# A nanobody against a 2OG-Fe dioxygenase family protein

The starting design is a nanobody that leans mainly on its CDR2 loop to meet the target, a 2OG-Fe dioxygenase family protein from Pseudomonadota. Every structure and outcome here is computed, and none is measured.

Target sequence: MGHLEQLSYLKLGLSSENLLEEGYQFLPGSAWIFPSYLSKFWDQLVDSWNYLELDTYMKKGDIYRYRKFGRFIYDDTTGHVQPIINSSFYQSKTINQYAGDVERSFTHLDDNIYKNRFLHYIIASSLHHFIETYKLTEKKWEVTLHQFRILATKELTGLPTPEGIHQDGHKFISMHLINRQNVNGGISSIYNSDKDKLSEITLKKPMDSLFLNDELLYHSVSPITPKSDDTSYRDILVIDYNIAK

Starting nanobody: QVQLVESGGGSVQAGGSLRLSCAASGSTISDYNMAWFRQAPGKGREGVAVIYANGMKFDAVKGRFTISQDNAKNTLYLQMNSLKPEDTAMYYCAATRNPDRGYDLFDPSAYQYWGQGTQVTVSS

The two are predicted to dock like this:
Amino acid sequence: MGHLEQLSYLKLGLSSENLLEEGYQFLPGSAWIFPSYLSKFWDQLVDSWNYLELDTYMKKGDIYRYRKFGRFIYDDTTGHVQPIINSSFYQSKTINQYAGDVERSFTHLDDNIYKNRFLHYIIASSLHHFIETYKLTEKKWEVTLHQFRILATKELTGLPTPEGIHQDGHKFISMHLINRQNVNGGISSIYNSDKDKLSEITLKKPMDSLFLNDELLYHSVSPITPKSDDTSYRDILVIDYNIAK
Amino acid sequence: QVQLVESGGGSVQAGGSLRLSCAASGSTISDYNMAWFRQAPGKGREGVAVIYANGMKFDAVKGRFTISQDNAKNTLYLQMNSLKPEDTAMYYCAATRNPDRGYDLFDPSAYQYWGQGTQVTVSS
Repeated sequence: MGHLEQLSYLKLGLSSENLLEEGYQFLPGSAWIFPSYLSKFWDQLVDSWNYLELDTYMKKGDIYRYRKFGRFIYDDTTGHVQPIINSSFYQSKTINQYAGDVERSFTHLDDNIYKNRFLHYIIASSLHHFIETYKLTEKKWEVTLHQFRILATKELTGLPTPEGIHQDGHKFISMHLINRQNVNGGISSIYNSDKDKLSEITLKKPMDSLFLNDELLYHSVSPITPKSDDTSYRDILVIDYNIAK
Repeated sequence: QVQLVESGGGSVQAGGSLRLSCAASGSTISDYNMAWFRQAPGKGREGVAVIYANGMKFDAVKGRFTISQDNAKNTLYLQMNSLKPEDTAMYYCAATRNPDRGYDLFDPSAYQYWGQGTQVTVSS
């Protein structure tokens, strides 16, 4: 399936003017229509959230976040997404005061997830959307990707963004909902540089997506709690984009 | 347990559009994985588009067709654009409670409930 064919799904009547003018854009999962060959890769991708590992770099006692990460190089000339193996992730405390300045060696994505064609399609489609919207000429991009599962129980509130209102420290971010089970909350709030709230958006359905210019705007996600006596969780894919050197 | 009735077929010139409907009764369609299949003369049924119960959408015709549903009307739709003569076929609505994992939802054997079909004919 060629680069141009994947772009046709992003043209389903959604304007990029909101992203350009506002710095963020919500895309409902229903606006995505995926090629049929990706259905088994979607199923595989979703299942992989059941094998995430506890994020050991959370504060002591904060046992609600499970995480894996991976890095890729994206070439907009070809639409090619190439995995980078054996990388470490570092985030300074200037950007993330909750967990920054510690070298992080998170568990990497499984090999079949690094090669997952649905994942590559989402990276390519999302990044090309930013490139076209902002009319950027850079062709090579560094991509950092996180799988997150946030748990909540009657005894433990899940905090998707324990650092509060923040930037991730990247040029662009996309966030894609994978699943929500038995949750209240998980409301994304978008802020300007003065920390005035611009919008509230709840990702509810699979592939409900939020695109964000992380150089201009700040964001947070409200706590999650169970709707009923069962455990609850929110599964999200977070992708960060930067121009390659 | 669910009954499916298709409508909206007909004849159209190449490049034209049609919208197929599948009215469901007996059960709420949002509880099912739903699909459109087609069968040309002398060929097997082939999957055209699938919508999962959770809302995920997949198509096999390179974005020319859009599957959707209206839960208030309990109706599945197929918007068919840029029609080609090779799209000529009997089109069927199908439903299953089979999970999306362990089944190929583009395979007709995954589906338990079928409509009677509606004919689409695309002239050159």

Residues are numbered sequentially along each chain, not by an antibody scheme. The binder's M56 and F58 rest on a hydrophobic target patch that includes F34, W42 and F118, while the backbone of its K57 and D59 hydrogen-bonds to the target's F34 and S36. The binder's Y52 and R101 reach the target's acidic D43 and D47. Each mutant is built on the current lead, initially this design, and compared with it.

## Around the target's D43 and D47

If Y52K goes into the binder, is the complex more or less stable? More stable, the prediction says. Y52 lies against the target's W42 and hydrogen-bonds to D43, whereas lysine forms a salt bridge with D43. The charge pairing probably outweighs the lost packing, and this mutant becomes the current lead.

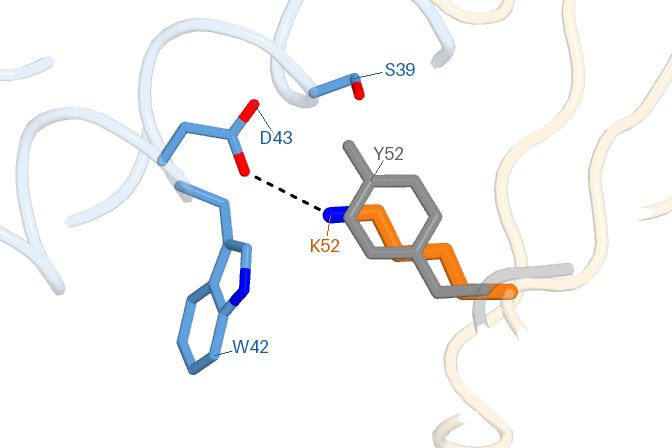
Y52K beside the target's S39, W42 and D43, with the old side chain gray, the new one orange and target residues blue. In every panel, a dashed line is a polar contact in that particular model; the text goes by what most predictions agree on, which may be fewer bonds.

Is a mutant with D31N, K52Y and Y103R preferred over the current lead? No, the lead is predicted to bind better. Position 31 in CDR1 has no lasting contact either way, and R103 in CDR3 only grazes the target's D43. Trading the salt bridge for tyrosine's packing and hydrogen bond is the likeliest cost.

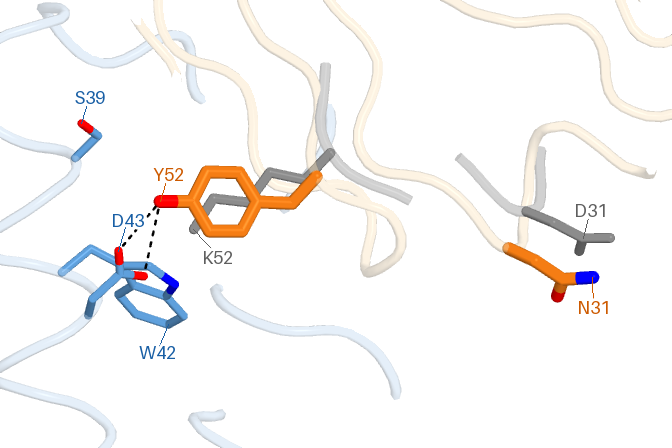
K52Y and D31N, with the target's S39, W42 and D43.

Is binding lost with M56Y and R101Y? Yes, predicted binding falls sharply, and the mutant has no reliable placement. M56 fits among the target's F34, W42, F118 and P206, where a rigid ring may be awkward, and tyrosine cannot replace R101's salt bridge to D47. Either mutation could be responsible.

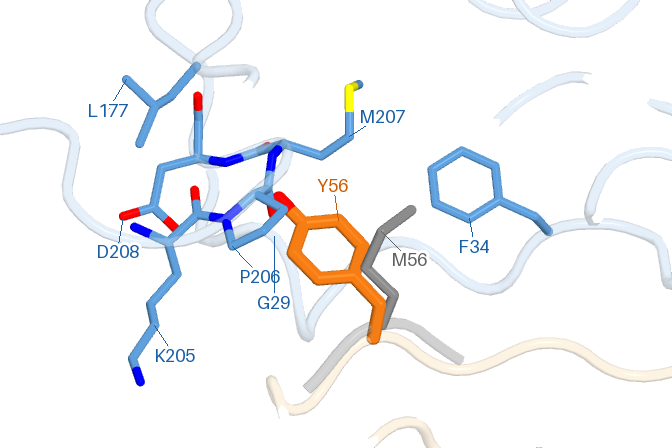
M56Y laid onto the earlier pose, near the target's F34, P206 and M207.

## The target's S30 loop edge and the binder's CDR3

Do K57R and R101K make the complex more or less stable? More stable in the model, and both are carried forward. R57 keeps lysine's contacts with the target's I33 and F34 and adds a hydrogen bond to the S30 backbone, while K101 does not hold the D47 salt bridge here. Arginine's reach and extra hydrogen-bond donors may explain the gain, though neither mutation is tried alone.

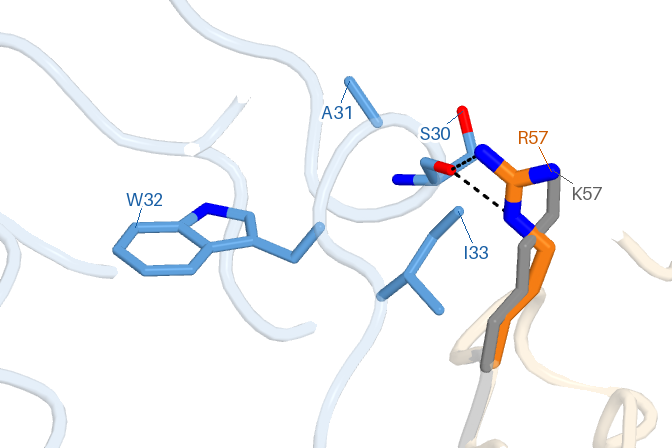
K57R beside the target's S30, A31, W32 and I33.

Would Y103R be preferred for engaging the target? No, neither version is predicted to bind better. Neither side chain holds a contact with the target, so the lead stays.

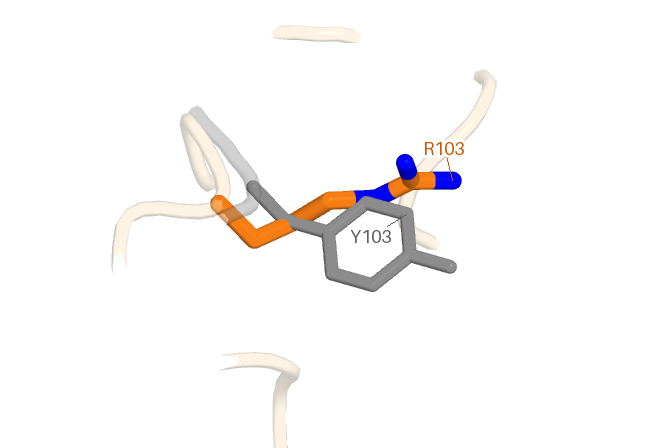
Y103R, with no target residue close enough to draw.

Is binding lost when Y103R comes with D107E? No, predicted binding is preserved, and the lead is unchanged. Both CDR3 positions lack a persistent contact before and after, so a longer acid at 107 seems to have nothing to gain.

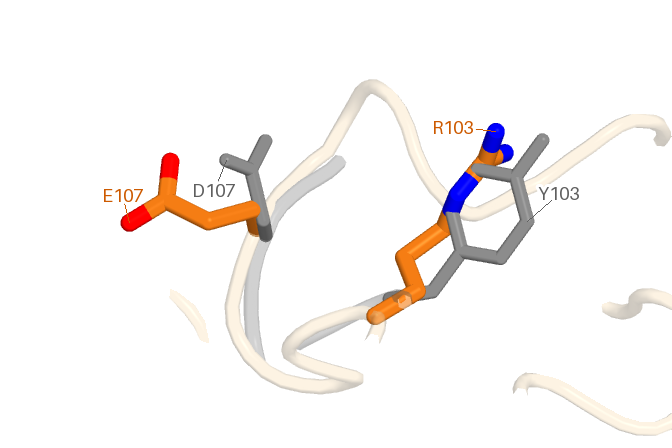
Y103R and D107E, with no target residue near enough to show.

## The patch around the target's F34

With N54Q and F58V, is the complex more or less stable? Far less stable, by prediction, with no dependable pose. In the lead, N54 rests on the target's P206, and F58 spans F34, S36, L38, S39 and F118. Valine is probably too small to cover that surface, although the longer glutamine may also contribute.

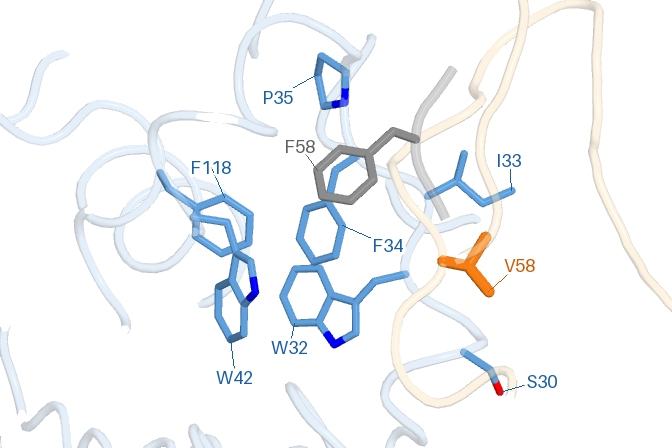
F58V laid onto the earlier pose, near the target's F34, W42 and F118.

Is F58L alone preferred over the current lead? No, the lead is expected to bind far better. Leucine still touches the target's F34, S36 and S39 but misses L38 and F118, and the binder's M56 loses F118 and P206. Being hydrophobic is apparently not enough: the phenyl ring seems both to fill the site and to help seat its neighbor.

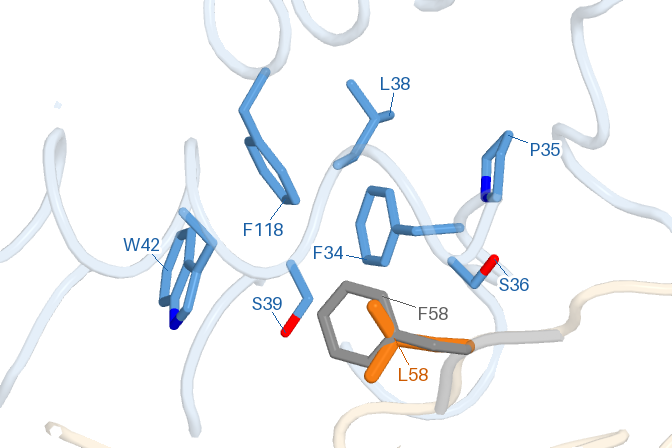
F58L among the target's F34, L38, S39 and F118.

## Across the three CDR loops

Is binding lost with D31N, Y103R and D107E together? No, it is predicted to hold about level, and the lead stays. R103 just brushes the target's D43, and the other positions remain without stable contacts. This strengthens the suspicion that K52Y caused the earlier decline alongside D31N and Y103R.

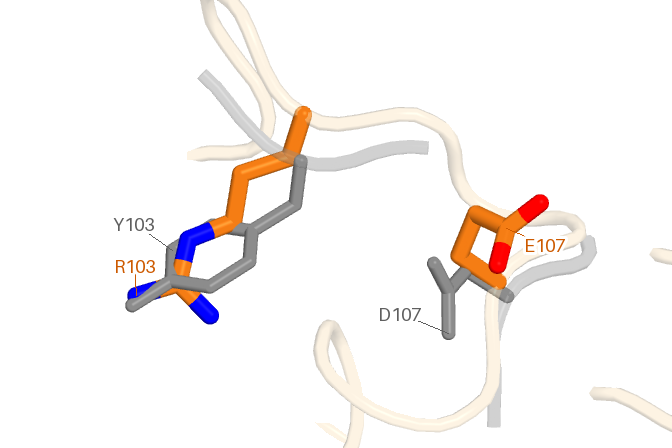
Y103R and D107E, with no target residue within drawing range.

If D31N, D59T and R97A go in, is the complex more or less stable? More stable, as computed, and all three join the current lead. Like aspartate, T59 lies against the target's I33 and makes backbone hydrogen bonds with F34 and S36. Positions 31 and 97 have no lasting contact before or after. The contacts do not explain the gain, and no single mutation can be credited.

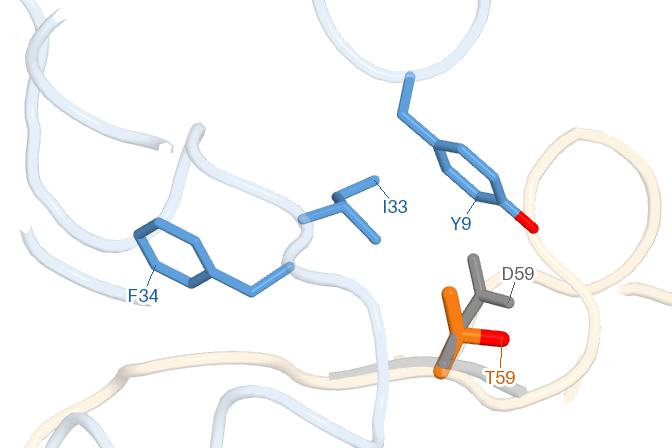
D59T beside the target's Y9, I33 and F34.

Would a mutant with F58W, D100E and F106L be preferred? No, the lead is predicted to bind far better. W58 keeps phenylalanine's contacts and adds the target's S36 and W42. E100 no longer sits close to the like-charged D43, and L106 still touches S36. These contacts do not account for the drop. Tryptophan may be too bulky, but the other mutations could share the blame.

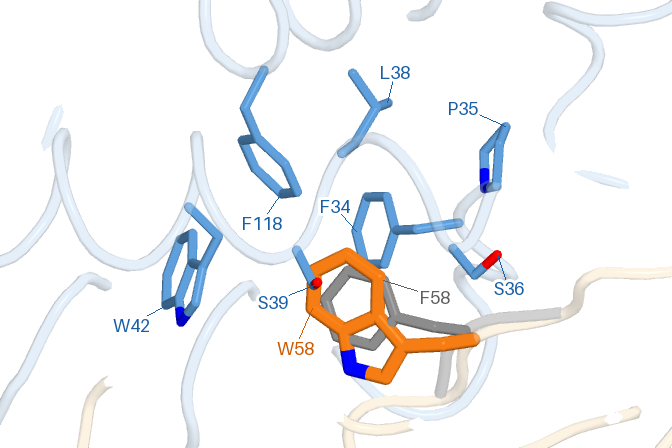
F58W among the target's F34, S36, L38, W42 and F118.

Is binding lost with D100L and Y103D? Yes, predicted binding declines steeply. Neither new side chain holds a contact. Although the binder's G102 backbone gains a hydrogen bond to the target's D43, K52 loses its salt bridge there, and F58 slips off L38 and F118. Moving the acid along CDR3 may reshape the loop and disturb CDR2, outweighing any relief from the repulsion at 100.

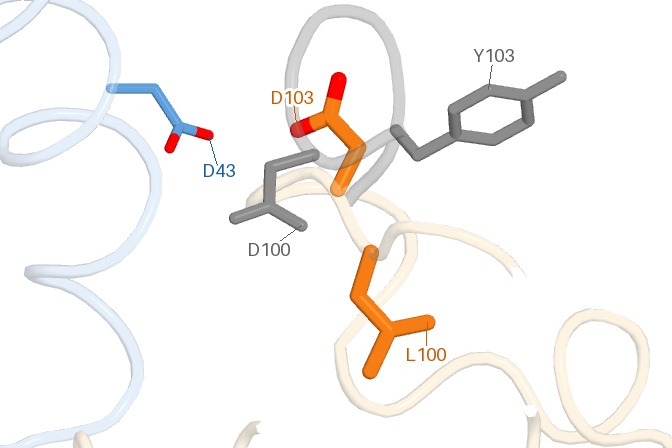
D100L and Y103D, with the target's D43.

## CDR2 and the binder's position 106

Does N54T leave the complex more or less stable? About equally stable in the model, so N54 stays. Threonine rests on the target's P206 as asparagine does, suggesting that either small polar side chain serves.

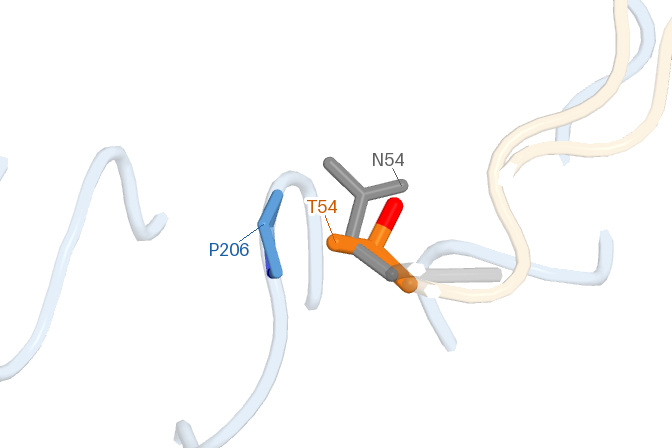
N54T beside the target's P206.

Is a mutant with K52A and F106H preferred over the current lead? No, the lead is expected to bind far better, and the mutant finds no convincing pose. Alanine cannot form a salt bridge with the target's D43, and histidine puts a more polar ring where F106 meets S36. The missing charge fits the earlier results at 52, but the two effects cannot be separated.

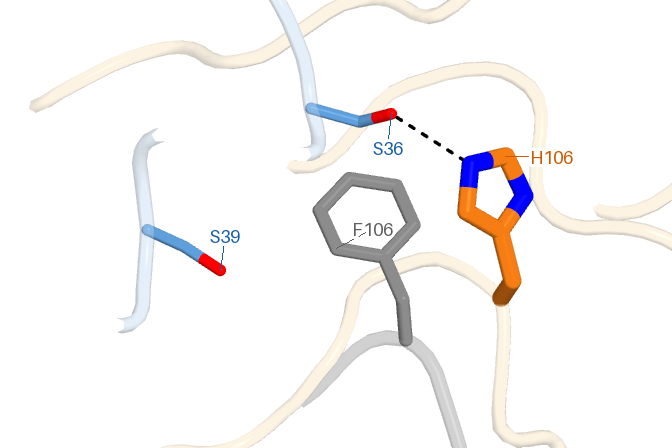
F106H near the target's S36 and S39.

Is binding lost with R57M? Yes, computed binding drops heavily. Methionine keeps the backbone pairing with the target's F34 and touches S30, but loses the hydrogen bond to S30 and the packing on I33. The binder's F58 also loses F118. A polar, positively charged tip at 57 probably helps hold this edge of CDR2 in place.

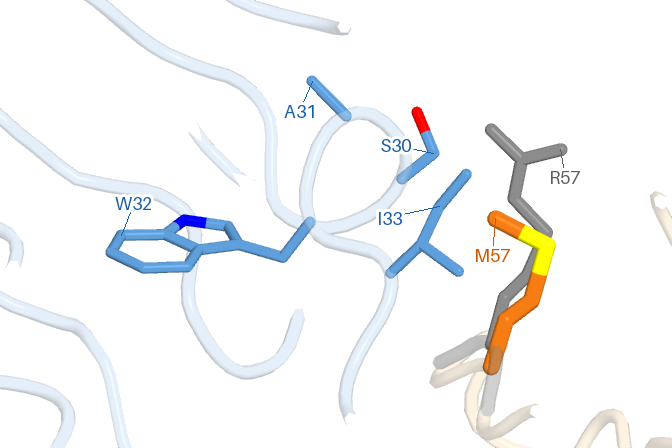
R57M beside the target's S30, A31, W32 and I33.

With K52R, M56E and F58V, is the complex more or less stable? Much less stable, the model suggests, with no trustworthy placement. Arginine keeps the charge that pairs with the target's D43, but glutamate brings an acid to methionine's hydrophobic site, and valine removes the ring from F34 and F118. Those two changes are the likelier causes, so arginine at 52 remains an open question.

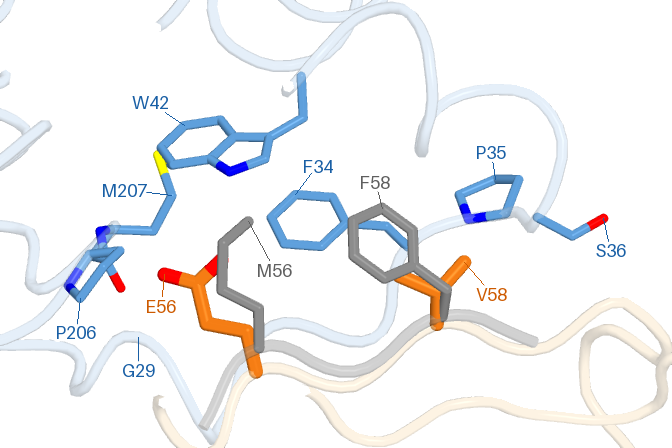
F58V and M56E laid onto the earlier pose, near the target's F34, W42 and P206.

Would F58I, Y103R and F106Y together be preferred? No, the lead is predicted to bind far better. The binder adopts a different pose, with I58 away from the hydrophobic patch and only skimming the target's Y51. Y106 loses the S36 contact, and R103 has no lasting partner. Given the F58L result, losing the ring at 58 is a plausible cause.

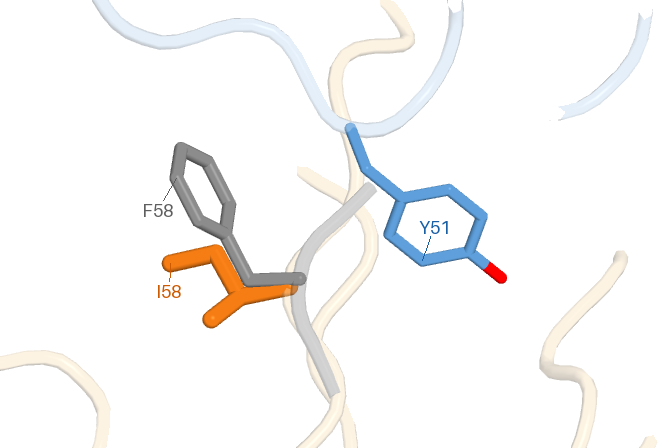
F58I near the target's Y51, with the old binder laid onto the new pose.

## The whole interface

The best design carries D31N, Y52K, K57R, D59T, R97A and R101K. It is predicted to bind far better than the start, with a confidently modelled interface in which K101 does form a salt bridge with the target's D47.

Final nanobody: QVQLVESGGGSVQAGGSLRLSCAASGSTISNYNMAWFRQAPGKGREGVAVIKANGMRFTAVKGRFTISQDNAKNTLYLQMNSLKPEDTAMYYCAATANPDKGYDLFDPSAYQYWGQGTQVTVSS

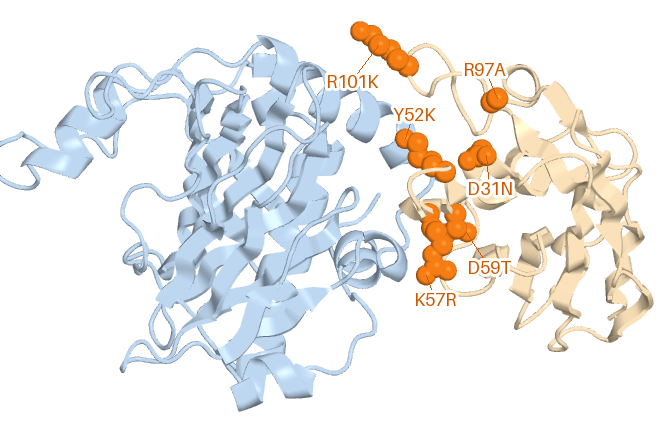
The final complex, with the target pale blue, the binder pale orange and side chains that differ from the start as orange spheres.

The predictions favor a binder anchored through CDR2. They favor phenylalanine at 58 against the target's F34, L38 and F118, with a flexible, hydrophobic methionine beside it at 56, though 56 is never varied alone. They also favor lysine at 52 facing the target's D43, arginine at 57 reaching the S30 backbone, and backbone pairing from 57 and 59 to F34 and S36. Position 54 accepts asparagine or threonine, and a basic residue at 101 can meet the target's D47.

The clearest things to avoid are a smaller aliphatic side chain at 58 and methionine at 57. Tryptophan at 58, tyrosine or glutamate at 56, an uncharged residue at 52, replacing F106, and moving the acid from 100 to 103 all appear in mutants with weaker predicted binding, but alongside other mutations, so those warnings are less certain.